The target is the chaperone NapD from Pseudomonadota.

Target sequence: MRIASLVVRAKPEHFAELNETLGEIPGVEVHGASAENGRMVLCIEDGEGYSITDSILAVSLAEHVLGATLAYEYTDEGLELLEA

Starting nanobody, numbered sequentially along the chain: DVQLVESGGGLVQPGGSLRLSCAASGFTFSDYFMGWFRQAPGKEREFIGAIGRRGGVTYYAISERGRFTISRDNSKNTLYLQMNSLRPEDTAVYYCAAIGLRMSGFDLRPEVDYWGQGTLVTVSS

The two are predicted to dock like this:
Amino acid sequence: MRIASLVVRAKPEHFAELNETLGEIPGVEVHGASAENGRMVLCIEDGEGYSITDSILAVSLAEHVLGATLAYEYTDEGLELLEA
Amino acid sequence: DVQLVESGGGLVQPGGSLRLSCAASGFTFSDYFMGWFRQAPGKEREFIGAIGRRGGVTYYAISERGRFTISRDNSKNTLYLQMNSLRPEDTAVYYCAAIGLRMSGFDLRPEVDYWGQGTLVTVSS
């Protein structure tokens, strides 16, 4: 089982839309947001029918996402490195 | 050499449908997140959507939700774009792209590594 936490930077005016659109990406849940800091915290879990790394990439590409940082990872197998 | 070759463009009436293909060679297609972009005359290139390496993850630009479907066939090294309910404003050159993810420390940066040559779609009465 693999779990990753991402910190997404975005303008607070887009948080409601991003909460919806990011939550539609497989395995992605929005766990918190700070309007003061312009950041949203996501948890991304392993699942059937998709790769967690593909979901991470989709978050990084999402409209209104200004940037994404991998904050934490948990796995009983290790998180696979993304190719450069 | 890397090649992305789009095909399937042409003239179509408003309300019509068109399916674009992008044949990939010269790289490991299944290692890449693949995307579609378009550029109308006099405008900047616009992101349409993308599909994950295994096909289970898709993302579409908000303006295109509901009309366009992206799919891929890794056994044929081919990316597809199904376009329905076409409108004159969909007239553009459509580009396929291979997208990589860069990491600098823990910061994530998506980048287009390879672009196709484009295929023209014209929607007109």

All structures and binding outcomes described here are computational estimates, and none has been measured.

The first trial makes the replacements V57A in CDR2 and L108W in CDR3. Next to the starting design, this variant is predicted to bind NapD worse. Binder V57 originally rests against target P26, D54 and S55, while binder L108 lies against target L6 and A68 and shares a backbone hydrogen bond with the latter. The variant cannot be placed reliably, so lost packing from alanine and crowding by tryptophan are only possibilities. The starting design remains the current lead.

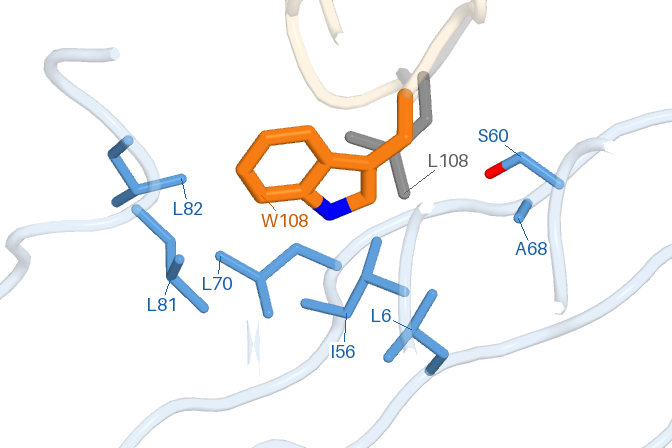
L108W near target L6, I56 and A68, with the old side chain gray, the new one orange and target residues blue. Only one of the repeated predictions is pictured each time, with dashes for its possible hydrogen bonds; the text follows the consensus of the predictions, so the two can differ.

The second trial combines Y59R in CDR2 with L101W in CDR3. Their predicted affinity trails that of the current lead. In the lead, binder Y59 meets target A62 and hydrogen bonds to the E63 backbone, and binder L101 lies against target L57. No dependable pose emerges, and either the new charge or the larger ring could be responsible.

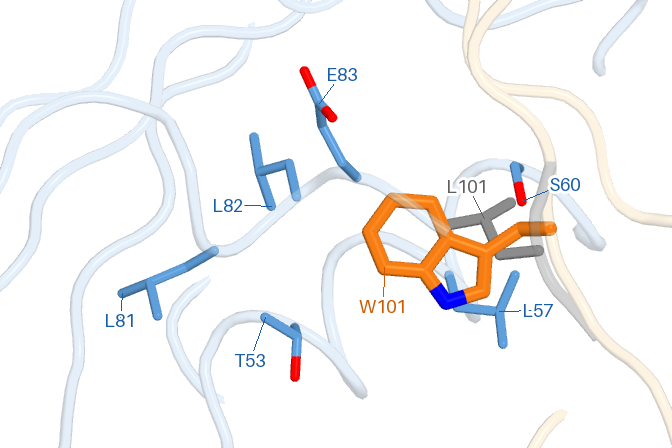
L101W beside target T53, L57 and S60.

With D107N placed in CDR3, the binder is expected to hold NapD about as before. Aspartate and asparagine both hydrogen bond to target T69, suggesting that this contact does not require a negative charge. The lead is unchanged.

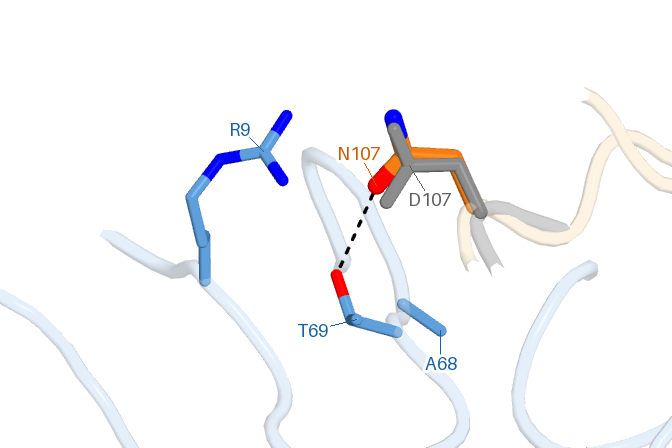
D107N beside target R9, A68 and T69.

In the variant carrying G52R in CDR2 and M103L in CDR3, modelled recognition of NapD is poorer than in the current lead. Binder G52 and M103 only graze target D54 and L70, respectively. These marginal contacts do not explain the decline, and the variant's placement is uncertain.

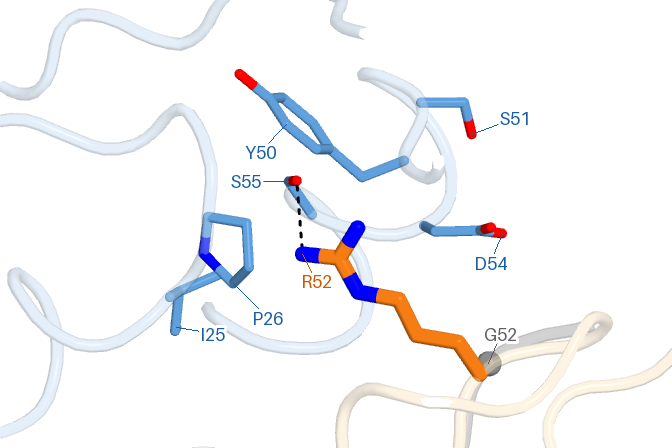
G52R near target Y50, D54 and S55.

The fifth trial pairs G100S with D107N, both in CDR3. Compared with the current lead, the variant is predicted to bind better. Binder N107 keeps the hydrogen bond to target T69, while binder S100 brushes target L57 where glycine had no stable contact. Since D107N alone was neutral, serine probably supplies the gain, perhaps by restricting a flexible loop. Both replacements are carried forward.

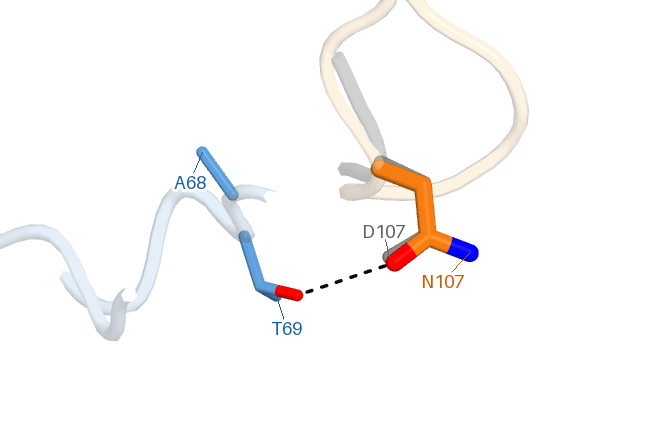
D107N beside target A68 and T69.

The computed affinity conferred by R102E and M103L, neighbours in CDR3, falls below that of the current lead. Beforehand, binder R102 lightly touches target A84, and binder M103 skims target L70 and L82 through A84. Reversing the charge near target E83 might be unfavorable, but there is no trustworthy pose, and the effect of M103L cannot be separated.

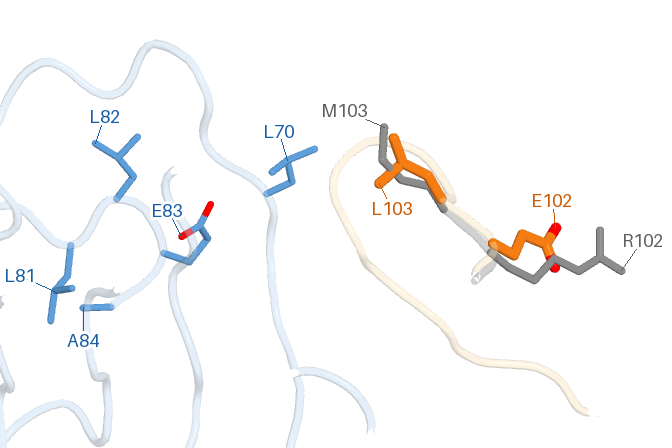
R102E and M103L near target L70, E83 and A84.

Once V57Q is introduced into CDR2, the binder is predicted to hold NapD far more loosely than the current lead does. Binder V57 nestles among target P26, Y50, D54 and S55. Although glutamine's contacts cannot be assigned, the result suggests that this site suits a compact, nonpolar side chain better than a longer, polar one.

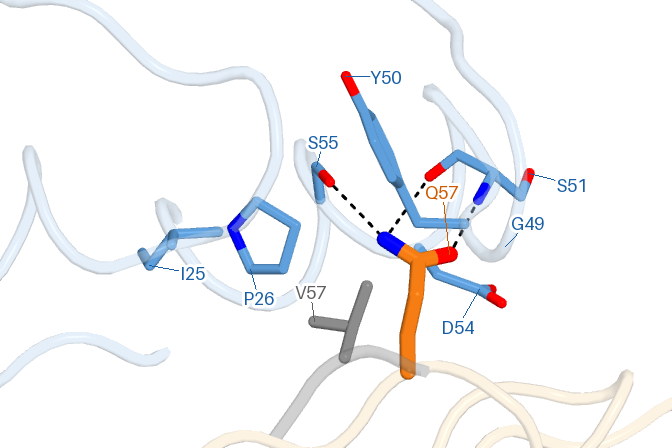
V57Q among target P26, Y50, D54 and S55.

In the R53K variant, altered in CDR2, predicted recognition improves over the current lead. Lysine preserves arginine's salt bridge, packing and backbone hydrogen bond with target D54, but exchanges a hydrogen bond to target S51 for one to T53. Binder I99 and L101 also gain packing against target L57 and I56, respectively. The slimmer cation may let the binder settle closer to this helix. R53K joins the lead.

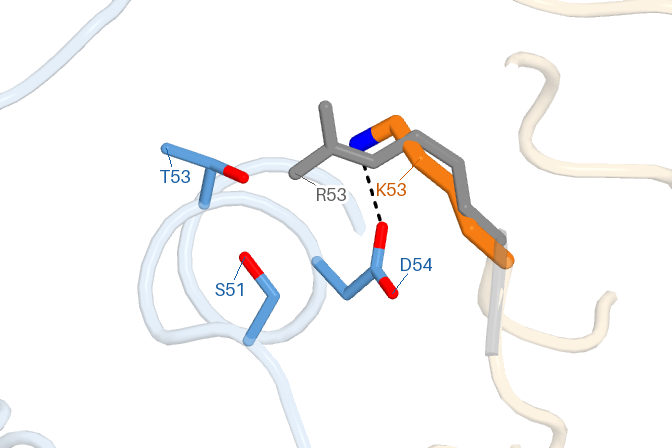
R53K beside target S51, T53 and D54.

The ninth trial introduces R54N in CDR2 and F106N in CDR3. Set against the current lead, the variant is predicted to bind far better. Binder R54 skirts target G49, Y50, S51 and D54, whereas asparagine brushes only G49 and Y50. Binder N106 keeps the backbone hydrogen bond with target L70 but gives up phenylalanine's packing there, and binder I99 loses its packing against target L57. These losses do not explain the gain, and neither replacement can be credited alone. Both are retained.

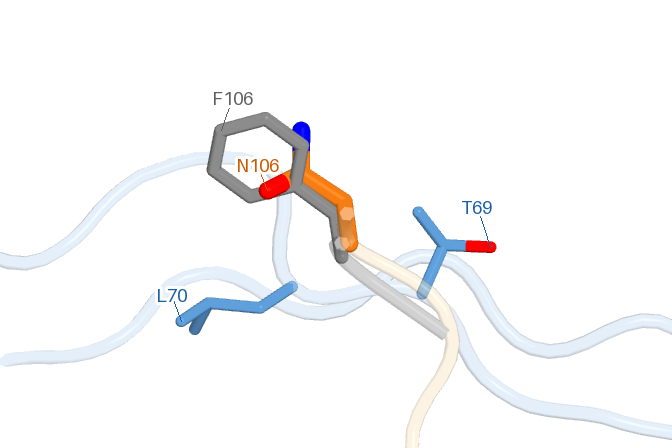
F106N beside target T69 and L70.

The modelled affinity conferred by F33Y in CDR1 and I99L in CDR3 lags far behind that of the current lead. Binder F33 covers target D54, L57, A58 and L61, but tyrosine keeps only D54 and L57. Binder L99 merely grazes target L61, against which isoleucine packed, and the salt bridge from binder K53 to target D54 disappears. The added hydroxyl, the altered branching or both may spoil the fit to this largely hydrophobic helix face.

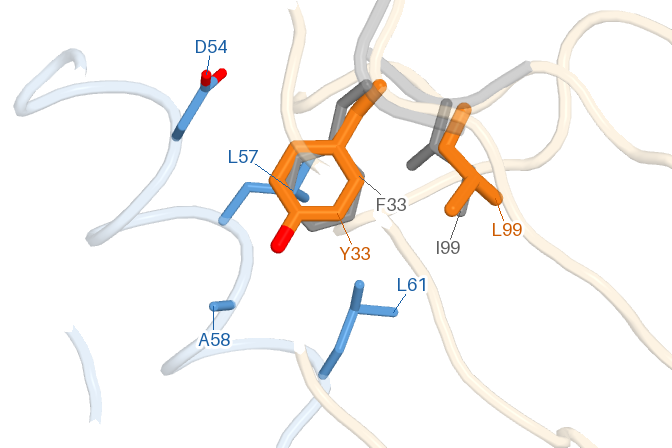
F33Y and I99L near target D54, L57, A58 and L61.

When L101W is made alone in CDR3, the binder is expected to bind more loosely than the current lead. Leucine contacts target I56 and L57, whereas tryptophan retains only L57. The broad, rigid indole plausibly fits this helical surface less well than an aliphatic chain.

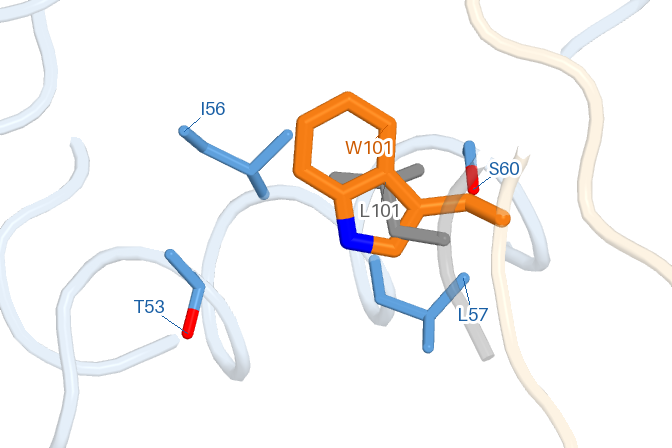
L101W beside target T53, I56, L57 and S60.

In the variant with G56L and Y59R, both in CDR2, computed recognition is far poorer than in the current lead. Binder L56 packs against target G49, which glycine only brushed. Binder R59 contacts target A58 and A62 but lacks tyrosine's packing against target I25 and its hydrogen bond to the E63 backbone. Binder K53 also loses its salt bridge, and binder V57 its packing against target Y50 and S55, suggesting that one or both replacements displace the loop.

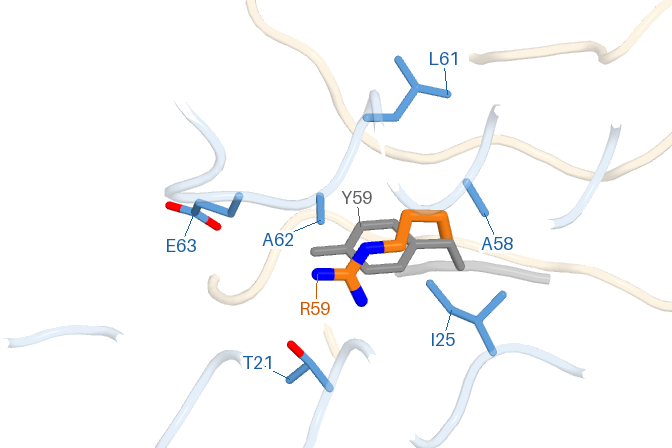
Y59R near target I25, A58, A62 and E63.

The thirteenth trial joins G52Y in CDR2 to L101K in CDR3. Beside the current lead, the variant is predicted to bind about equally well. Where glycine scarcely reached target D54, binder Y52 lies against target Y50, D54, S55 and A58 and hydrogen bonds to S55. Binder V57, however, loses its packing with target Y50, D54 and S55, so tyrosine may simply take over that role. Binder K101 keeps target L57, probably through its methylene groups, and trades target I56 for T53. Neither replacement is kept.

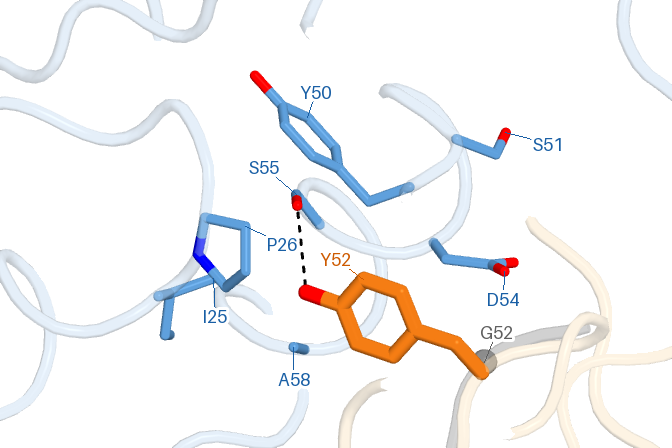
G52Y near target Y50, D54, S55 and A58.

The affinity predicted for F33N in CDR1 is far below that of the current lead. Asparagine retains target L57 but loses the ring's contacts with D54, A58 and L61, and binder K53 no longer packs against target D54. A small amide appears unable to replace phenylalanine's broad nonpolar surface.

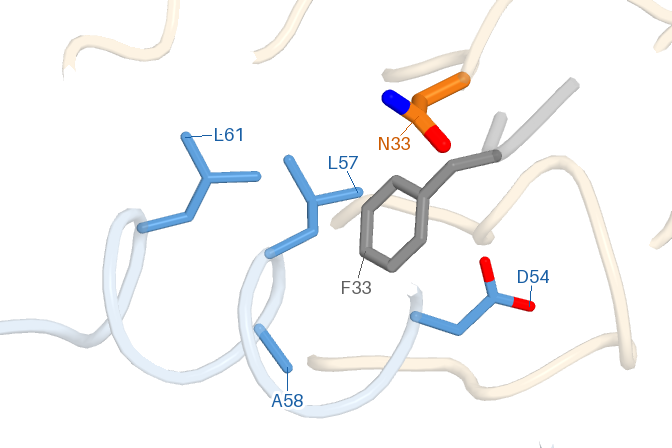
F33N beside target D54, L57, A58 and L61.

Once F33V in CDR1 and L108S in CDR3 are in place, the binder is modelled to bind far more loosely than the current lead. In the lead, binder F33 spans the target helix from D54 to L61, and binder L108 meets target L6, I56 and A68. Shrinking both side chains probably removes hydrophobic packing, although no reliable pose confirms this.

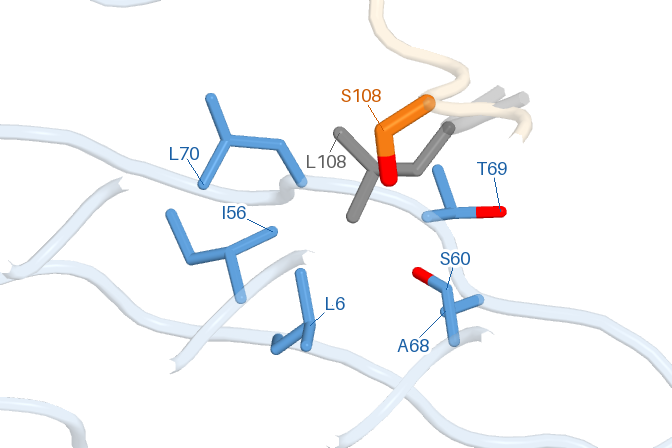
L108S near target L6, I56 and A68.

In the M103Y variant, altered in CDR3, predicted recognition roughly equals that of the current lead. Tyrosine rests against target L70 as methionine did, and binder L108 gains contact with target S60 without evident benefit. The position seems to accept either a flexible or an aromatic side chain, and methionine stays.

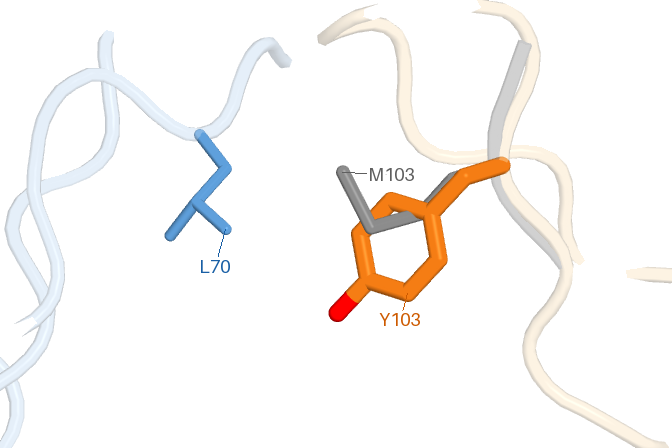
M103Y beside target L70.

The best design overall comes from the ninth trial and carries R53K, R54N, G100S, F106N and D107N. It is predicted to bind far better than the starting nanobody, and its interface is modelled with confidence.

Final sequence: DVQLVESGGGLVQPGGSLRLSCAASGFTFSDYFMGWFRQAPGKEREFIGAIGKNGGVTYYAISERGRFTISRDNSKNTLYLQMNSLRPEDTAVYYCAAISLRMSGNNLRPEVDYWGQGTLVTVSS

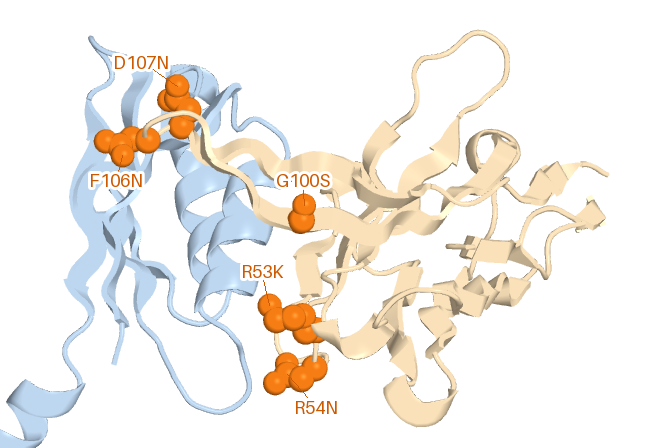
The final complex, with NapD pale blue, the binder pale orange and side chains that differ from the start as orange spheres.

The predictions favor a binder that covers NapD's helix from T53 to L61 with well-fitted nonpolar side chains: phenylalanine at binder position 33, compact valine at 57 and leucine at 101, accompanied by F47, I99, L108 and P110. Lysine is preferred to arginine at binder position 53, opposite target D54. Along the target strand from A68 to L70, binder positions 106 and 108 supply backbone hydrogen bonds, with no ring required at 106, while aspartate or asparagine at 107 engages target T69. Elsewhere, binder Y59 and I62 hydrogen bond with target E63, and binder R65 pairs with target E24.

Small polar residues are favored at binder positions 54, 100 and 106, although each was tested only in combination. The predictions argue most directly against asparagine at 33, glutamine at 57 and tryptophan at 101, and also disfavor paired replacements that disturb the helix packing or break the salt bridge to target D54.